This site on an alphaproteobacterial histidine kinase poses a mixed chemical problem: one helix presents greasy leucine and phenylalanine side chains among acidic ones, and a neighboring strand offers polar backbone groups. A binder has to cover the former while compensating any charged or polar group that it strips of water.

The target sequence, which may be one domain of the protein: MNDMVLIVEDELFVVLDLEDLVAEEGLGISAHCGTVAATMRTLDRERPQLAILDVRLPDGEVFPAADRLQEMEIPIIFHSGHANESDLRSRYPDAQICAKPSSPSRLRSAMRKAMAGNS

The starting nanobody: QVQLVESGGGSVQAGGSLRLSCAASGSTFSNLDFGWYRQAPGKQRELVAAITNDGKANYADFVKGRFTISRDNAKNTVYLQMNSLKPEDTAVYYCKALPAPIDEVGRVNRYWGQGTQVTVSS

Predicted complex (target, then binder):
């Protein structure tokens, strides 16, 4: 079952904003994780249809989870203010990158692009 | 199951103040994060403020400096203190609750109140 959008973010206001956008796009349910460890446990049990990732989390950078998502061929959107965009593009060439702050329009466009590639 | 009941809405002149309350019941309050939303007629519901289970608060830019979200775990209640009210703040205000994500996937379960009307006259 892959109708879930995984939001990996530790700031509640951002989580709530992203959940609202996911709902507006009709992308099914959303779930959120606030740490890399929680994200890895979720990926052990579930396969999301899309992941929206902050790079810096309380327990480190998200790259172990991003690597796992790429291996699973799950579309990735990075939503971060603390990442080197060139490094992300090199490591994750198919990922969408939305620097914080991103407009709702930019994030919706990234979601649509990500989902079109995964149909 | 969590039930949320908002109160404290009403009519006020521009420049005035109101304090909204969101009383929660049915589950452990201290494990919940909360948000206040508002919806004006013909507009989409928008996030106003959020507070984590351990008390970290954040605000939308359009209310920064005028609104304060707080929680009282002893009373199982979340508050929105609204100062310097403007006619543009006229809306139905809704409280939302969700489980706090510690080392677990945040649950899909989201709980909404029925809303309380705030009307600000010019």
């Amino acid at each position: 079952m892959n109708d879930m959008v995984l939001i990996v973010e530790d700031e509640l206001f951002v989580v709530l904003d992203l959940e609202d956008l996911v709902a507006e796009e009709g992308l099914g349910i959303s779930a959120h994780c606030g740490t890399v460890a929680a994200t890895m446990r979720t990926l052990d049990r579930e396969r999301p249809q899309l992941a929206i990732l902050d790079v810096r989390l309380p327990d480190g950078e998200v790259f172990p989870a991003a690597d796992r998502l790429q291996e699973m061929e799950i579309p990735i959107i990075f939503h971060s203010g603390h990442a080197n965009e060139s490094d992300l593009r090199s490591r994750y060439p198919d990922a969408q990158i939305c620097a914080k702050p991103s407009s709702p329009s930019r994030l919706r466009s990234a979601m649509r692009k990500a989902m079109a590639g995964n149909s | 199951q969590v039930q949320l009941v908002e109160s404290g809405g009403g009519s006020v002149q521009a420049g005035g103040s109101l304090r909204l309350s969101c009383a929660a019941s049915g589950s452990t309050f201290s494990n919940l994060d909360f948000g206040w939303y508002r919806q004006a007629p013909g507009k989409q519901r928008e996030l106003v403020a959020a507070i984590t289970n351990d008390g970290k608060a954040n605000y939308a830019d359009f209310v920064k400096g005028r609104f304060t979200i707080s929680r009282d775990n002893a009373k199982n209640t979340v508050y929105l203190q609204m100062n310097s009210l403007k006619p543009e703040d006229t809306a139905v205000y809704y409280c939302k609750a969700l489980p706090a994500p510690i080392d677990e996937v945040g649950r899909v379960n989201r709980y909404w109140g029925q809303g309380t009307q705030v009307t600000v006259s010019s």

All structures and binding effects here are computed, and none is measured. Numbering runs sequentially along each chain rather than by an antibody scheme. Target residues are labeled as such, and all others belong to the binder, whose variable loops are CDR1, CDR2 and CDR3. Each design is made from and compared with the template, the best design so far.

## Design 1: A50F and R110H

A50 in CDR2 rests against target L12, while R110 in CDR3 forms a salt bridge with target E19 and a hydrogen bond to target H32. Adding A50F and R110H is predicted to make binding far weaker.

F50 reaches target L12 and L16, but D33 and T52 lose target L12. H110 touches target E19 and hydrogen-bonds to target D20, without a salt bridge. Crowding by the phenyl ring and loss of the charge pair are both plausible causes.

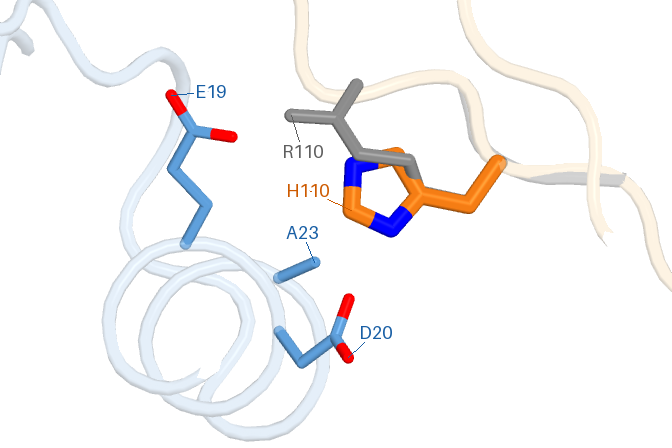
R110H near target E19, D20 and A23, with the old binder laid onto the new pose (old side chain gray, new one orange, target residues blue). The close-ups each come from a single predicted structure, whose polar contacts are dashed; the description keeps to bonds found in a majority of the models.

## Design 2: A50L and Y59F

In CDR2, A50 contacts target L12 and Y59 grazes target F13. The computed binding call for A50L with Y59F is a large loss.

The binder cannot be placed reliably, so its contacts are unknown. Leucine may be too bulky for position 50, although this pair does not separate the two swaps.

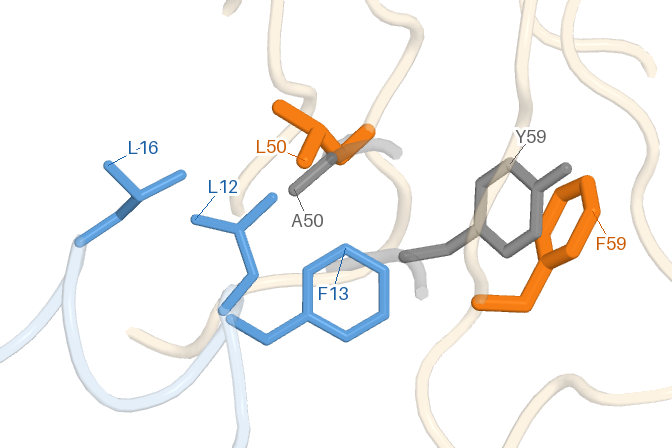
A50L and Y59F with target L12, F13 and L16.

## Design 3: D33N

D33 in CDR1 lies against target L12. Given D33N, the model would expect essentially unaltered binding, and the template stays.

N33 keeps that contact, which suggests that the charge is dispensable. In CDR3, I102 gains a backbone hydrogen bond with target G34, while D103 loses one to target R41.

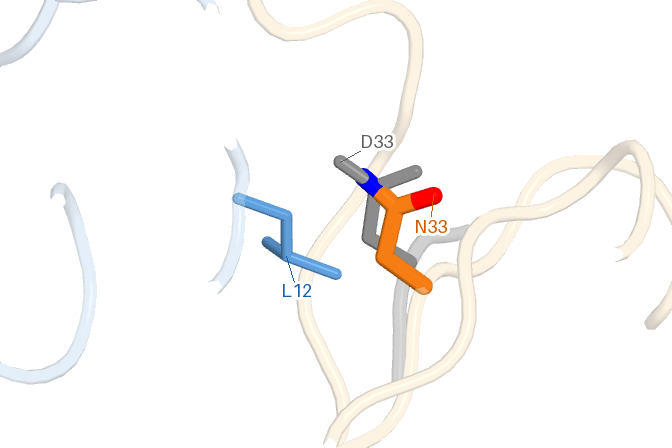
D33N beside target L12.

## Design 4: Y59E and V108L

Y59 in CDR2 brushes target F13, and V108 in CDR3 sits against target I29. Relative to the template, Y59E with V108L is predicted to bind better, and both swaps are carried forward.

E59 remains at the fringe of target F13, which framework residue A60 now contacts. L108 settles against target A31, while L98 loses target L12. The longer leucine may fit the strand better, but this design alone cannot assign the credit.

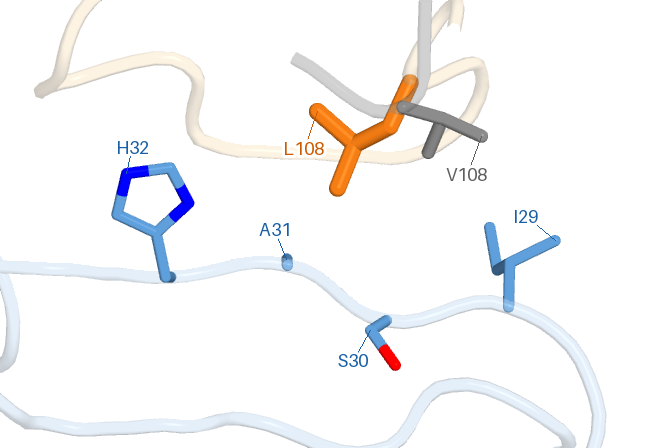
V108L with target I29, S30, A31 and H32.

## Design 5: P99E

P99 in CDR3 has no lasting contact with the target. With P99E, predicted affinity worsens.

E99 finds no partner either, and contacts gained elsewhere, including a backbone hydrogen bond between L108 and target S30, do not explain the loss. Proline restricts backbone rotation and may help hold the loop in shape.

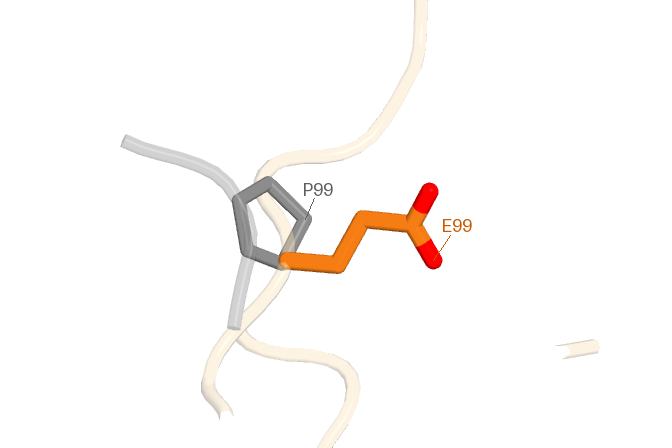
P99E, with no target residue close enough to draw.

## Design 6: R110L

R110 in CDR3 pairs its positive charge with target E19. Adding R110L is expected to make binding weaker.

L110 still touches target E19, as L108 now does, but neither can form a salt bridge. Surrounding a carboxylate with hydrocarbon while removing a countercharge probably costs more than the packing returns.

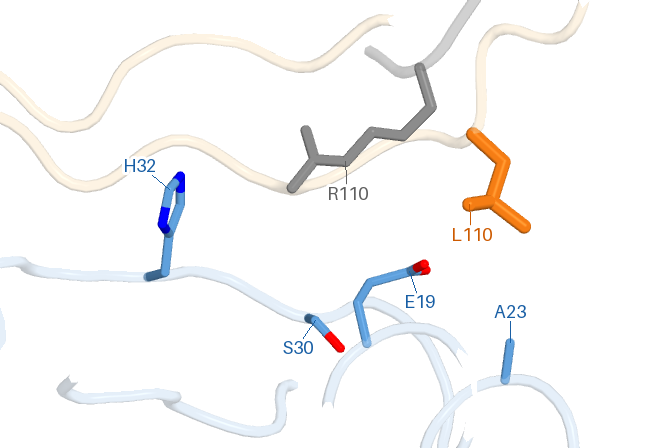
R110L with target E19, A23, S30 and H32.

## Design 7: L98T

L98 in CDR3 leans on target L16. The modelled binding call for L98T is a loss.

T98 makes no persistent target contact. Shorter and more polar than leucine, threonine probably leaves part of the helix's hydrophobic face uncovered.

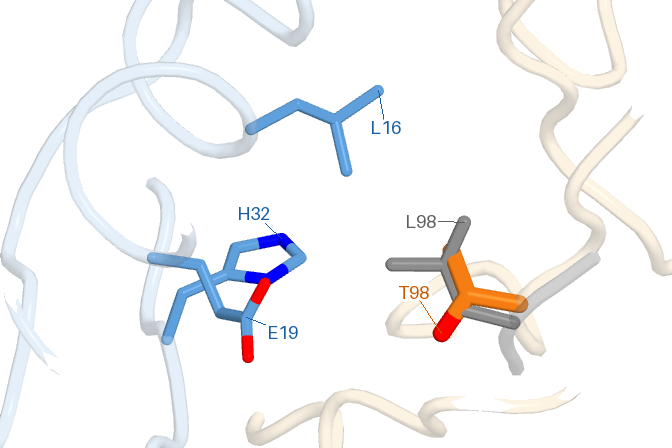
L98T with target L16, E19 and H32.

## Design 8: D103T

D103 in CDR3 has no stable target partner in this template. Given D103T, the model would expect about the same binding, and the swap is not kept.

T103 is likewise unengaged, which may explain the tolerance. New contacts of L98 with target L12 and I102 with target H32 bring no clear benefit.

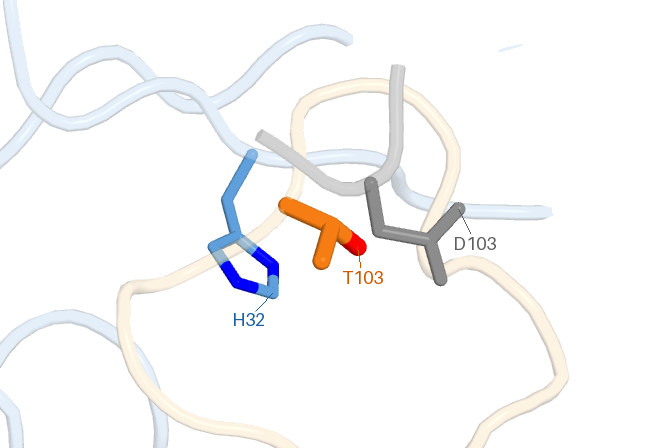
D103T near target H32.

## Design 9: K96Y and I102S

In CDR3, K96 forms a salt bridge with target E19, and I102 skims target R41. Against the template, K96Y with I102S is predicted to bind far worse.

Y96 lies against target L16, which L98 no longer reaches, and S102 only grazes target A38. Losing both a charge pair and a leucine contact is a likely cause, though neither swap is tested alone.

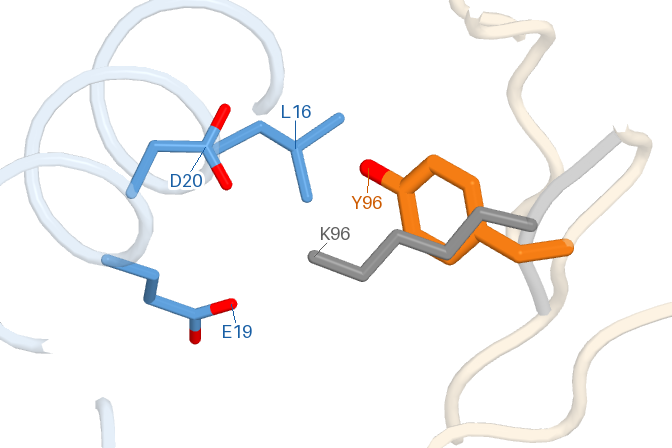
K96Y with target L16, E19 and D20.

## Design 10: P99L and V105R

In CDR3, P99 has no steady partner, while V105 lightly touches target T42, R45 and E46. With P99L and V105R, computed affinity falls.

L99 stays unengaged, and R105 only brushes target T42 and E46, forming no salt bridge. A second loss on replacing P99 fits a role in loop shape, but the arginine may also contribute.

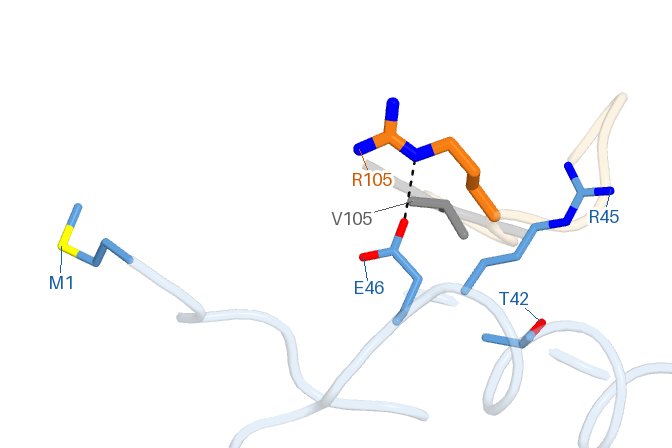
V105R with target M1, T42, R45 and E46.

## Design 11: A50L

A50 in CDR2 sits against target L12 and F13 in this template. Adding A50L alone is predicted to make binding far weaker.

No dependable pose emerges, so this swap suffices to reproduce the result of design 2. Every design that enlarges position 50 fares badly, suggesting room for a methyl group and little more, even on a hydrophobic surface.

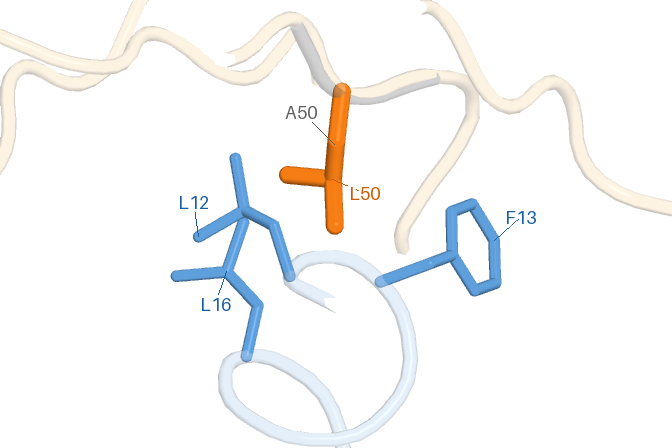
A50L laid onto the earlier design's pose, with target L12, F13 and L16.

## Design 12: I102L

I102 in CDR3 makes glancing contact with target R41. The computed binding call for I102L is no appreciable change, and the template stands.

L102 holds no steady contact, and framework Y37 loses a hydrogen bond to target D20. In this loosely engaged state, the position appears to accept either isomer.

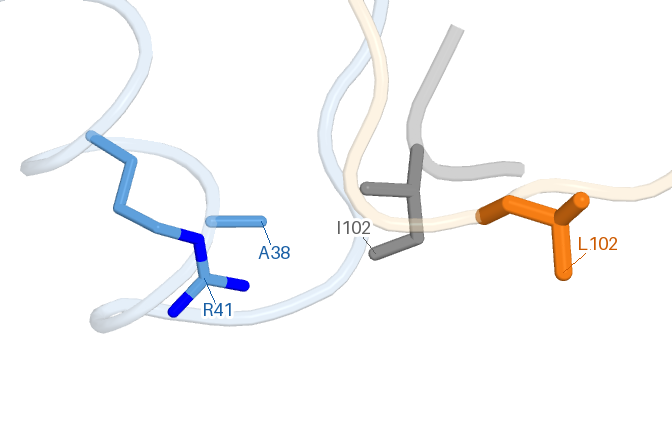
I102L with target A38 and R41.

## Design 13: R107P

R107 in CDR3 makes no sustained target contact. Given R107P, the model would expect improved binding, and this design becomes the template.

P107 is also unengaged, but I102 now meets target V15 and H32, and L98 regains target L12. Y37 loses its contacts with target D20. Proline probably acts indirectly, favoring a loop shape that brings other hydrophobic side chains onto the target.

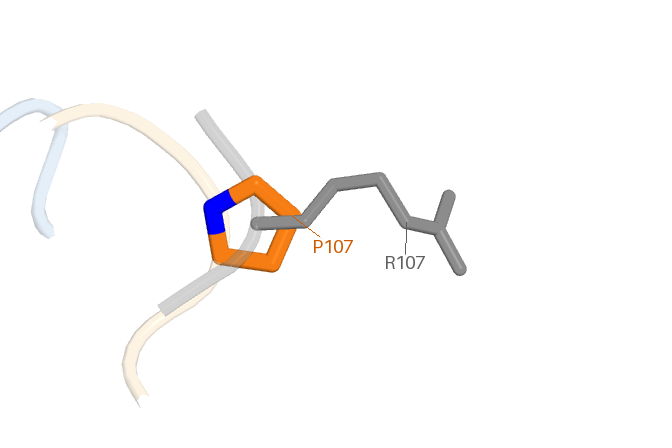
R107P, with no target residue near enough to show.

## Design 14: V105K

V105 in CDR3 now nestles among target A31, T42 and E46. Compared with the template, V105K is modelled to bind worse.

K105 lies against target I29 instead. The backbone hydrogen bonds from I102 to target G34 and from E104 to target H32 disappear, as does the salt bridge between D103 and target R41. The long, charged side chain apparently fits valine's niche poorly and dislodges its neighbors.

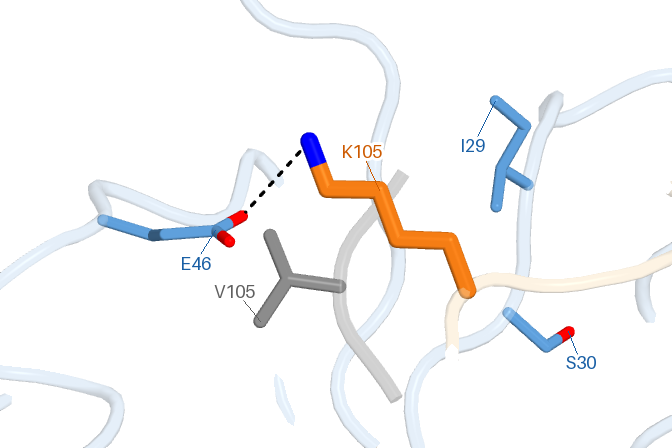
V105K with target I29, S30 and E46, the old binder laid onto the new pose.

## Design 15: E59Y and P99E

E59 in CDR2 grazes target F13, and P99 in CDR3 has no regular partner. With E59Y and P99E, predicted affinity drops sharply.

Neither new side chain gains a contact. Y37 and K96 engage target D20, but A60, L98 and I102 lose target F13, L12 and V15, respectively. The polar gains seem not to repay the lost hydrophobic packing, and design 5 makes P99E a suspect.

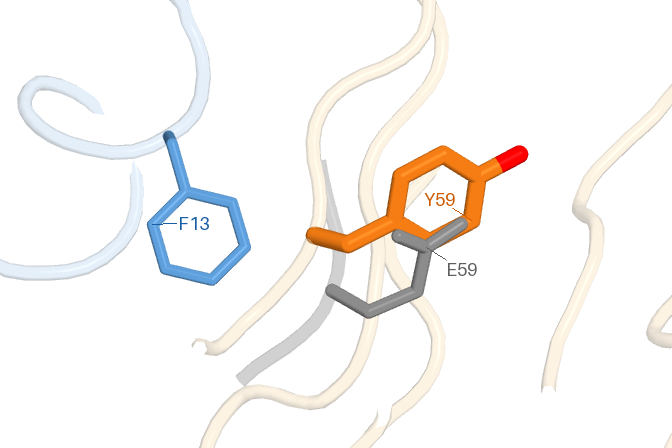
E59Y beside target F13.

## Design 16: T52S

T52 in CDR2 presses against target L12. Adding T52S is expected to weaken binding.

S52 scarcely reaches that leucine. Serine keeps the hydroxyl but lacks threonine's methyl group, which probably supplies the useful packing.

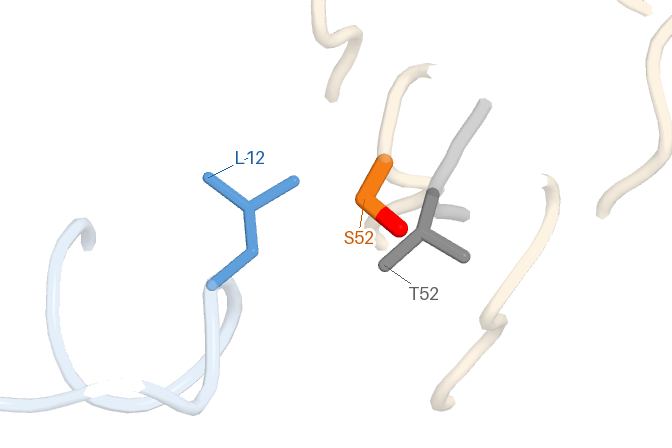
T52S beside target L12.

## Design 17: E59Y

E59 in CDR2 lies at the edge of target F13. The predicted binding call for E59Y alone is essentially no change, so the template keeps E59.

Y59 is equally peripheral, although A60 loses target F13. This neutral reversal suggests that V108L drives the gain in design 4 and that P99E is the main liability in design 15.

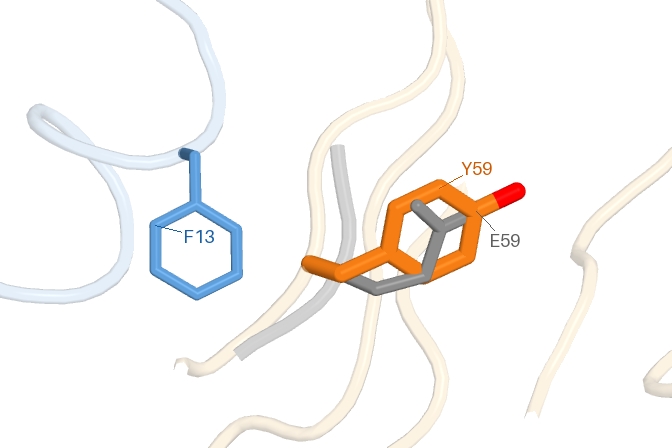
E59Y with target F13.

## What the target wants

The best design overall is design 13, which carries Y59E, R107P and V108L. It has a confidently modelled interface and is predicted to bind far better than the starting nanobody.

Its sequence: QVQLVESGGGSVQAGGSLRLSCAASGSTFSNLDFGWYRQAPGKQRELVAAITNDGKANEADFVKGRFTISRDNAKNTVYLQMNSLKPEDTAVYYCKALPAPIDEVGPLNRYWGQGTQVTVSS

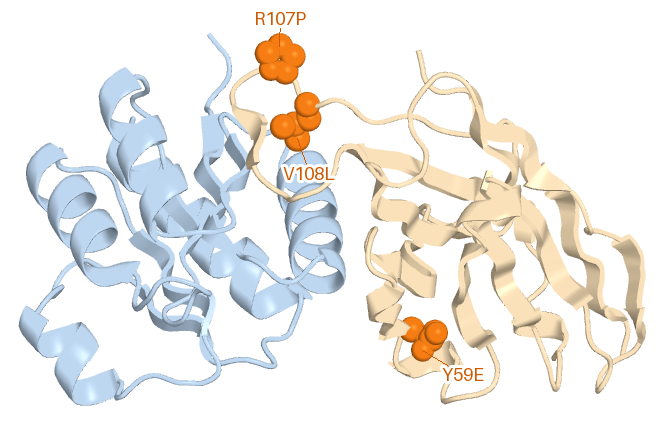
The final complex, with the target pale blue, the binder pale orange and the side chains that differ from the start as orange spheres.

Over the hydrophobic patch of target L12, F13 and L16, the predictions favor closely sized side chains: a small alanine at 50, a methyl-bearing threonine at 52 and a leucine at 98. D33, L47, N58 and A60 complete the cover. Beside the patch, they favor positive charges at 96 and 110, both paired with target E19, although only position 110 is tested alone.

Along the target strand, the predictions favor a CDR3 shaped for backbone pairing, with I102, E104 and G106 hydrogen-bonded to target G34, H32 and S30, respectively. A compact valine at 105 and a leucine at 108 add packing, while prolines at 99 and 107 appear to support the loop. Positions 33 and 59 tolerate the single swaps tried. So do 102 and 103, but those tests precede R107P, after which I102 packs extensively and D103 pairs with target R41.

The predictions argue against bulk at 50, shorter side chains at 52 or 98, long charged residues at 105, replacing P99, and removing the countercharges of target E19.